# Designing a minibinder against a halobacterial ArsR regulator

The target is an ArsR family transcriptional regulator from Halobacteria, and the sequence used here may represent just one domain of it. The site is largely helical and rich in acidic side chains, with aromatic and aliphatic patches among them.

Target sequence: MSESSRGGVQSWTESMSARERVRAVAETLREPRSINWISDQADAAWSTTNEELQALVERGRLCRVEAGETTLYRPDHAQLLFDEIRTLIEENTRGELHNELTAITEEIEEWRATYDVETWEDLEQSLADGALGSDELRERRNSIAFWRENEEDRRLIKHALELYTDVESAREQLTDVADRATS

The starting minibinder has 91 residues, with an N-terminal loop leading into two helices.

Starting design: GRRKRYEDLTEEERIERAEVRTDIRELHFKKKVRAFRKARAKVKALKRSGEVPKDIIDELEEALRKARKALNDEYSLIRELREDIRRRRAR

Predicted structure:
């Protein structure tokens, strides 16, 4: 009740389907959880929760963890990371990935120049300066949020570029095999 | 089983729900930041190409400014929610 009136919080059942809510809860888990727990958190029927969790396991997004007679679920973080890298390679050209990496680097350099810091951790330390006004604190906090996301994406794109040639070479070999089979 | 009603939850259970919801908001925020960066890169490329009328570029740049402000507001809300959770747990 009080939560529905705070900070623009709305019923998430209006903005997300039951399966979408289950997926969101499951993919943000901090520790292994049961179907019952996930169903309660997602405001979703047990049967719907079960169906989505099994689909997520089949797709490699979750792992089952057996705890005695109870099955728990947790994100498969390694598989999720590999899936992100594979998606980057599949959905972008090498040139597009290089362009994105350049754009991220330019934005980071803009923050370095604007705030006279080297890292977002340095910028975060600057928030303790009691001389900063509320507008400047808000601006710095927002920049830190975007900088942190940019650093994570930069790492993913670098991994994708490192693996790009290997994936291209494998695809070319499979194409050659298929061409010989039809000749 | 039956879902508990909100008013029947302990304070610990209410805090846990708030944290789960906030974690999901933050996940969504991260995805929107990625989408925003891609959109900005596309607008920059269109502007550089010279093939798109300036009034269209201006509209796209205004949409990017509005999107950035919305992301800044969402991050501020996430921070407020985290602060509230921290205060409730320290009690």

All structures here are computer models, and the effects on binding are predicted from them rather than measured. Each round mutates the baseline, the best binder so far, and is compared with it.

## The N-terminal loop and the second helix

Round 1 pairs Arg3Tyr with Leu77Glu, and the prediction stays about level. In the binder's loop, Arg3 rests against target Asp43 and hydrogen-bonds to its backbone. Tyrosine gives up that bond but lies against both Asp43 and Ala44, plausibly an even trade. Position 77, on the second helix, has no lasting target contact either way. Neither mutation is kept.

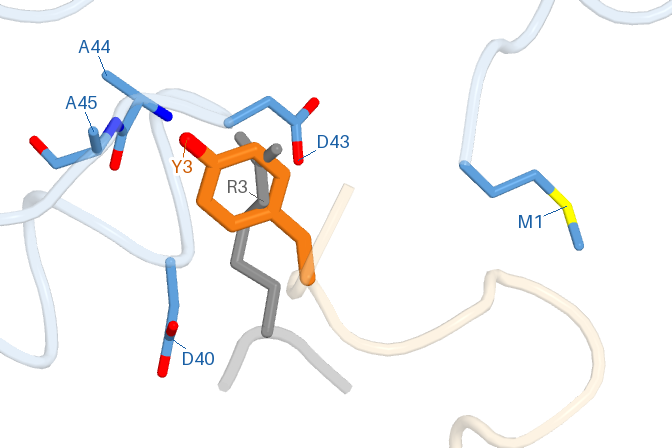
Arg3Tyr beside target Asp40, Asp43 and Ala44, with the old side chain gray, the new one orange and target residues blue. Throughout, dashed lines are the polar contacts of just the one model drawn; the text goes by what most predictions agree on, which may be fewer bonds.

Round 2 introduces Gly1His and Ser76Asp, and this design comes out ahead in the prediction. Gly1 has no side chain and no consistent contact, whereas histidine lies against target Asn36 and Trp46 and hydrogen-bonds to Asp40. On the binder's second helix, Ser76 only grazes target Arg138 and Asn142. Aspartate forms a salt bridge with the arginine and a hydrogen bond with the asparagine, its negative charge suiting a basic spot on an acidic protein. Binder Arg40 also gains a salt bridge to target Glu110. Either mutation could explain the gain, and both enter the baseline.

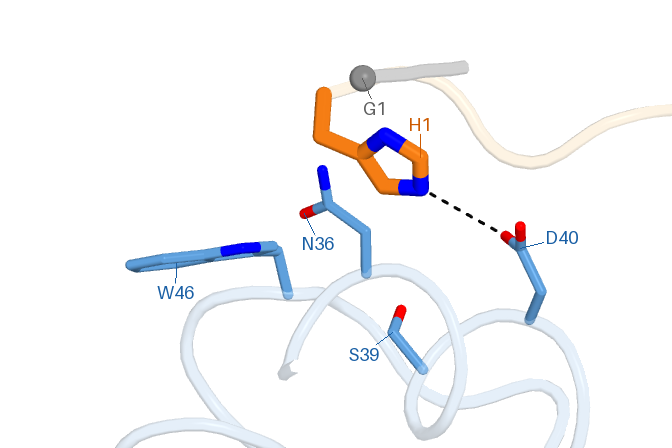
Gly1His with target Asn36, Ser39, Asp40 and Trp46.

## The first helix and the target's N-terminal region

Round 3, with Arg25Leu and His28Phe in the first helix, leaves the predicted standing much the same. Binder Arg25 has no regular partner, and leucine merely brushes target Val9. Phenylalanine sits against target Met16 just as histidine does, so the more hydrophobic ring finds nothing new. The baseline stands.

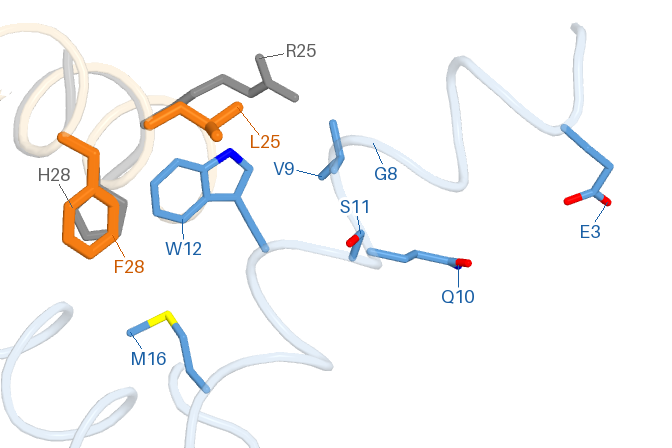
Arg25Leu and His28Phe near target Val9, Trp12 and Met16.

In round 4, Ile24Val is about as likely to bind as the baseline, by the model. Binder Ile24 nestles against target Ala24 and Val25. Valine, shorter by one carbon, keeps both and also touches Trp12. This hydrophobic patch seems to accept either branched side chain, and isoleucine stays.

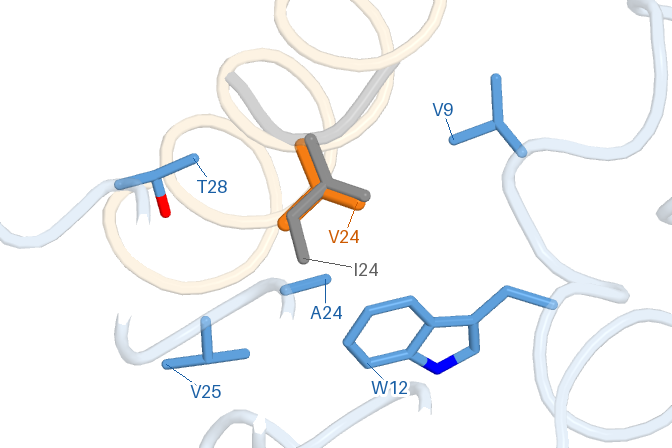
Ile24Val among target Trp12, Ala24, Val25 and Thr28.

Round 5 combines Ile24Val with Asp73Glu, and the result is a predicted tie. Here the valine contacts only target Ala24, while binder Val20 picks up target Val25. On the second helix, Asp73 has a salt bridge to target Arg138, which the longer glutamate only skims. Binder Asp76 also pairs with that arginine, perhaps cushioning the loss. Both mutations are dropped.

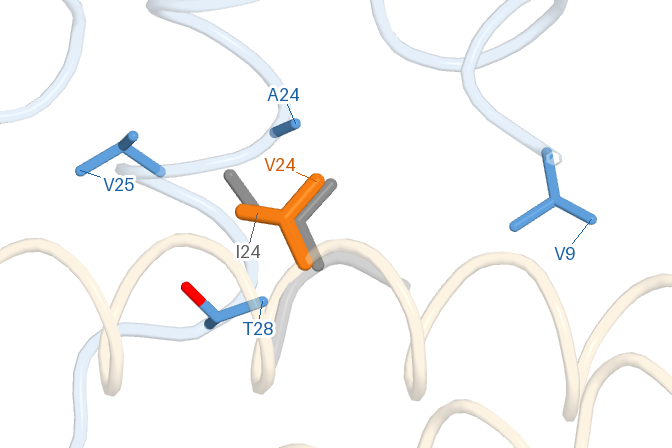
Ile24Val with target Ala24, Val25 and Thr28.

## Margins of the loop and first helix

Lys4Tyr, in round 6, makes no real difference to the prediction and is set aside. In the binder's loop, lysine has only a glancing contact with target Asp40, and tyrosine has no persistent one. Binder His1 also loses its contacts with target Asn36 and Asp40, which suggests that these are dispensable.

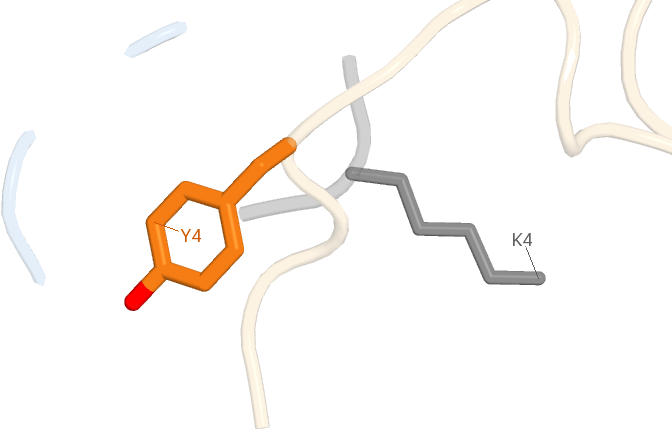
Lys4Tyr, with no target residue close enough to be drawn.

Round 7 tries Arg25Leu alone, and the model rates it on a par with the baseline. Leucine again just reaches target Val9, where arginine has no stable contact, and binder Arg21 now leans on that valine too. So little hydrophobic contact apparently adds nothing useful, and Arg25 remains.

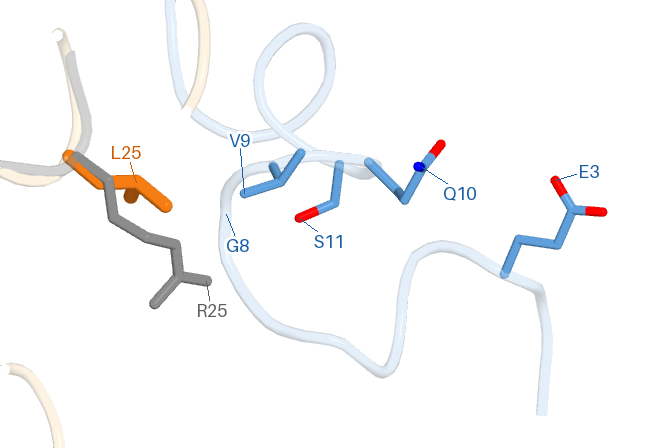
Arg25Leu near target Gly8, Val9 and Gln10.

## Contacts along both helices

Round 8 brings Leu27Phe and Arg68Tyr, with little change in the predicted chance of binding. Binder Leu27 lies across target Glu27 and Thr28, while phenylalanine retains only Thr28. On the second helix, tyrosine takes over arginine's contact with target Phe146. An aromatic partner suits that ring, but binder Phe36 loses touch with it, so the packing may simply be redistributed. Neither mutation is adopted.

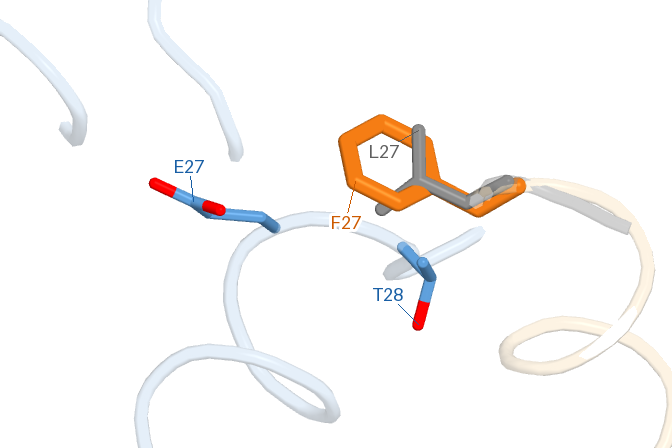
Leu27Phe beside target Glu27 and Thr28.

With Arg48Lys in round 9, the design comes out roughly even in the prediction. Arg48, far along the binder's first helix, is at the edge of contact with target Glu106. Lysine keeps the charge but is shorter and finds no regular partner. The position looks peripheral, and arginine is retained.

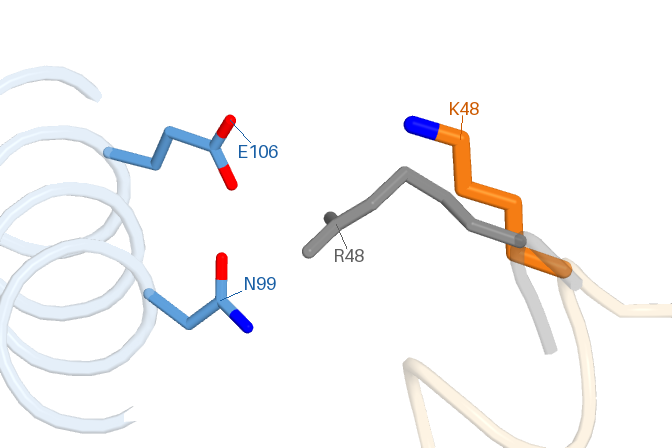
Arg48Lys near target Asn99 and Glu106.

Round 10 makes Glu16Tyr and Arg48Trp, and the design is less likely to bind, by the model. Early in the first helix, binder Glu16 forms a salt bridge with target Arg33 and both packs against and hydrogen-bonds to Trp37. Tyrosine, bulky and uncharged, preserves none of this. Tryptophan at 48 gives up only the faint contact with target Glu106. The loss of Glu16 is the likelier cause, although the mutations are not tested separately. Both are discarded.

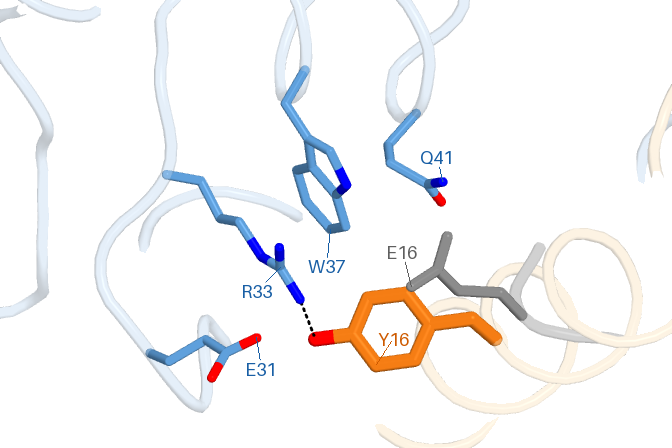
Glu16Tyr with target Arg33, Trp37 and Gln41.

In round 11, Glu19Asp with Lys30Asn comes out behind in the prediction. Binder Glu19 lies along target Arg30 and forms a salt bridge with it; the shorter aspartate keeps the bridge but loses the packing. Binder Lys30 rests on target Glu149, which the short, neutral asparagine scarcely reaches. Reach may matter at either of these first-helix positions, though contacts also go elsewhere, including the hydrogen bond from binder Glu16 to target Trp37. The baseline is unchanged.

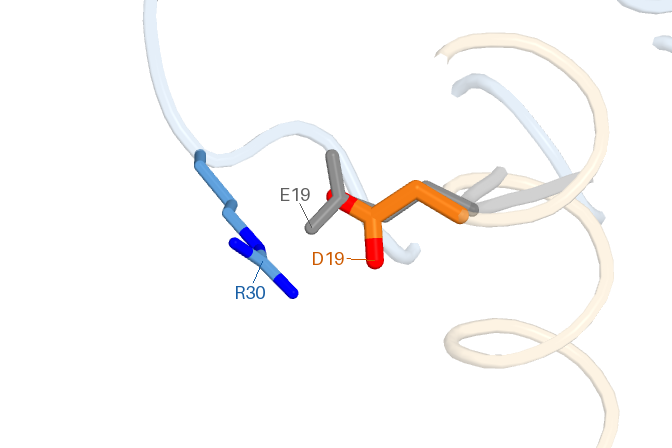
Glu19Asp facing target Arg30.

Round 12 tests Glu74His, which the model places level with the baseline. Neither side chain at this second-helix position engages the target consistently. Binder Arg40 and Lys44 lose their salt bridges to target Glu110 and Glu106, a shift that the local contacts do not explain. Glu74 stays.

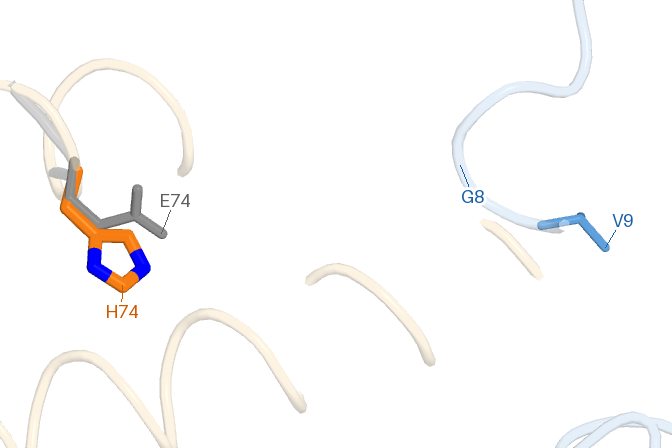
Glu74His near target Gly8 and Val9.

## The loop beside target Asp43

Arg3Met, in round 13, neither gains nor loses appreciably in the prediction. In the current baseline, binder Arg3 lies against target Asp40, Asp43 and Ala44 and hydrogen-bonds to the Ala44 backbone. Methionine, long but uncharged, keeps only the packing against Asp43 and Ala44. A positive charge seems optional here despite the acidic neighbors. The mutation is not carried forward.

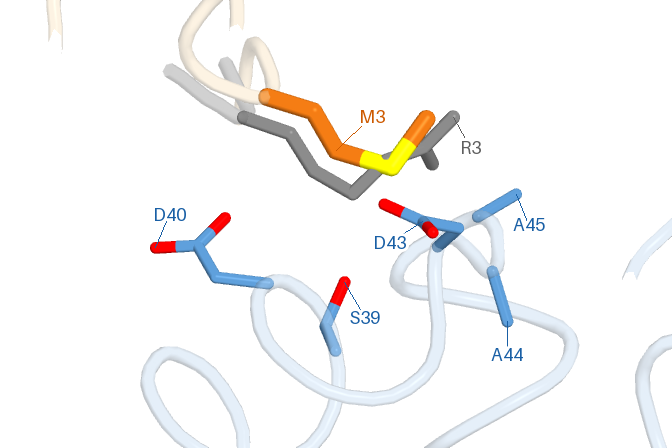
Arg3Met alongside target Asp40, Asp43 and Ala44.

Round 14 takes Arg3Tyr by itself, and binding is predicted to be about equally likely. Tyrosine covers target Asp40, Asp43 and Ala44 as arginine does, without the backbone hydrogen bond. Arginine, methionine and tyrosine all offer a sizable surface, which may be all this spot needs. Arg3 remains in the baseline.

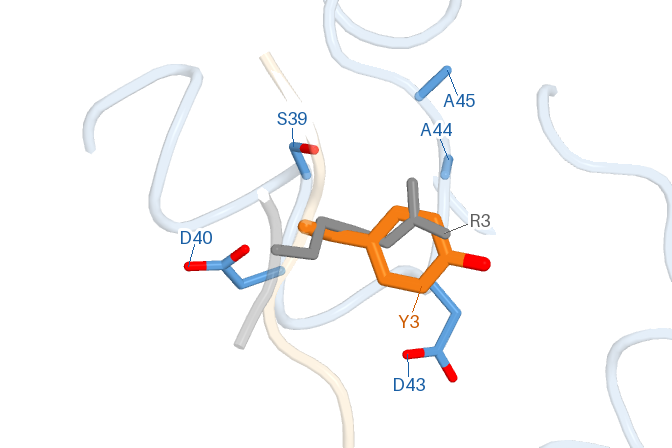
Arg3Tyr against target Asp40, Asp43 and Ala44.

## The middle of the first helix

In round 15, Phe29Trp makes the design more likely to bind, by the model. Binder Phe29 contacts only target Ala145. Tryptophan keeps that contact and extends to Phe146 and Glu149 on the same target helix. The larger indole ring probably fills space that phenylalanine leaves open, meeting both an aromatic ring and the glutamate's side chain. As the sole mutation, it earns the credit, and Trp29 joins the baseline.

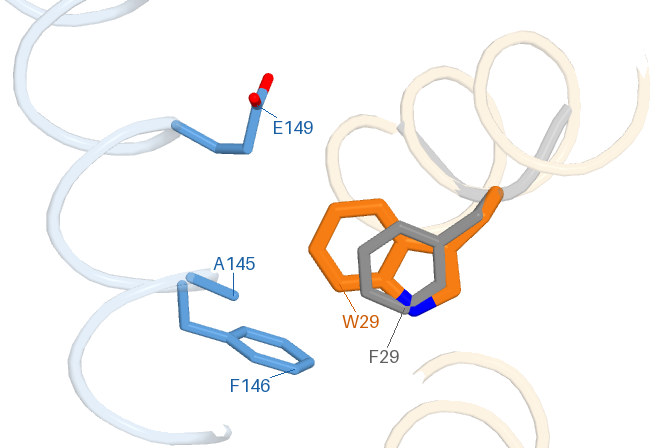
Phe29Trp with target Ala145, Phe146 and Glu149.

Round 16 couples His28Phe with Ala45Val, and the prediction hardly moves. Phenylalanine again matches histidine's contact with target Met16. Farther along the helix, valine touches target Asn99 just as alanine does. Neither substitution reaches a new partner, which may be why the added hydrophobicity goes unrewarded. Neither is kept.

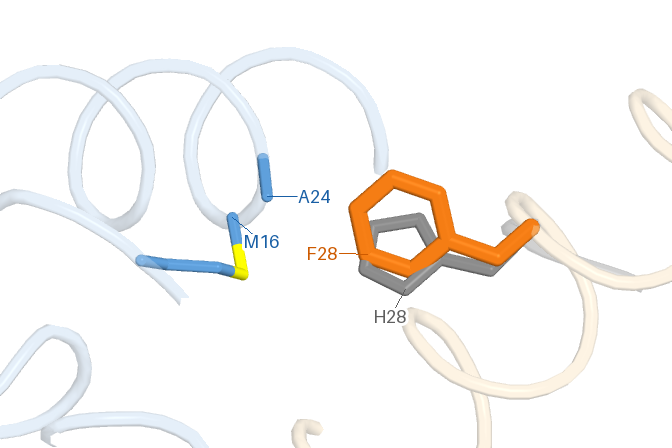
His28Phe near target Met16 and Ala24.

Lys31Glu, in round 17, draws about even with the baseline in the prediction. Binder Lys31 forms a salt bridge with target Glu27. Reversing the charge removes it, and binder Leu27 also loses contact with that glutamate. The bridge may contribute little, as is common for ion pairs exposed to water. Lys31 is retained.

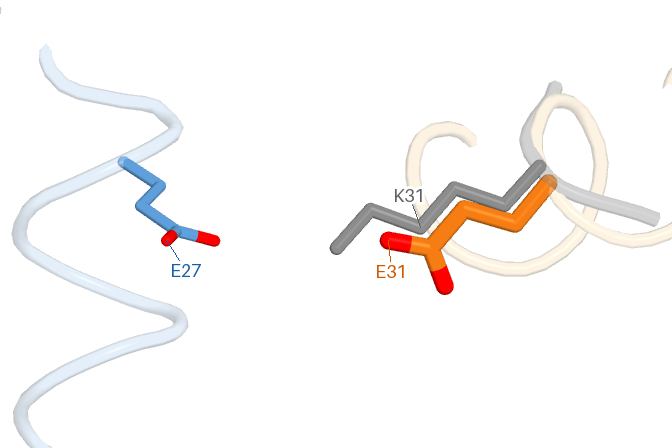
Lys31Glu opposite target Glu27.

## What the target asks of a binder

The best design is that of round 15. It carries Gly1His, Phe29Trp and Ser76Asp, and it comes out ahead of the start, with a confidently predicted interface.

Final design: HRRKRYEDLTEEERIERAEVRTDIRELHWKKKVRAFRKARAKVKALKRSGEVPKDIIDELEEALRKARKALNDEYDLIRELREDIRRRRAR

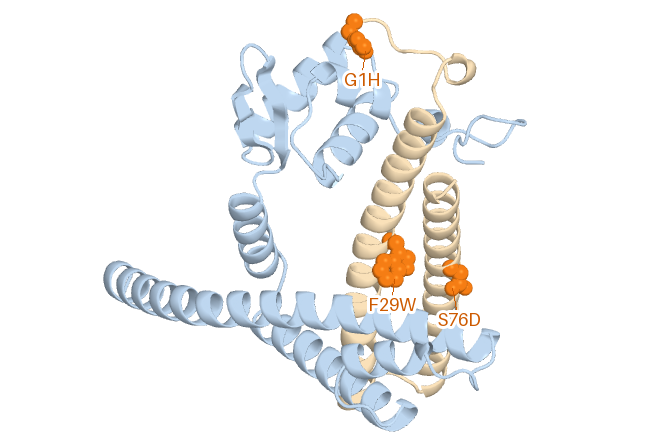
The whole final complex, with the target pale blue, the binder pale orange and side chains that differ from the start as orange spheres.

The predictions most clearly favor a large aromatic side chain at binder position 29, where tryptophan spans target Ala145, Phe146 and Glu149. Binder Val33, Phe36 and Leu71 also gather around target Phe146. Another hydrophobic group, binder Val20 and Ile24, meets target Trp37, Trp12 and Val25, with valine tolerated at 24.

Charge is best matched locally. Acidic binder residues Glu16, Glu19, Asp23 and Asp76 face target Arg33, Arg30 and Arg138, and the predictions favor Asp76 together with His1. Binder arginines 17, 21, 34, 37 and 40 meet acidic patches, including target Asp43, Asp153 and Glu107, although their importance is inferred from modelled contacts alone.

The predictions argue against bulky aromatics at binder positions 16 and 48 together, and against shortening Glu19 and Lys30 together, so the cautious choice is to preserve the charge and reach of Glu16, Glu19 and Lys30. Binder positions 3, 4, 25, 28, 31 and 74 tolerate the changes tried, and extra hydrophobicity that finds no substantial new target surface brings no predicted benefit.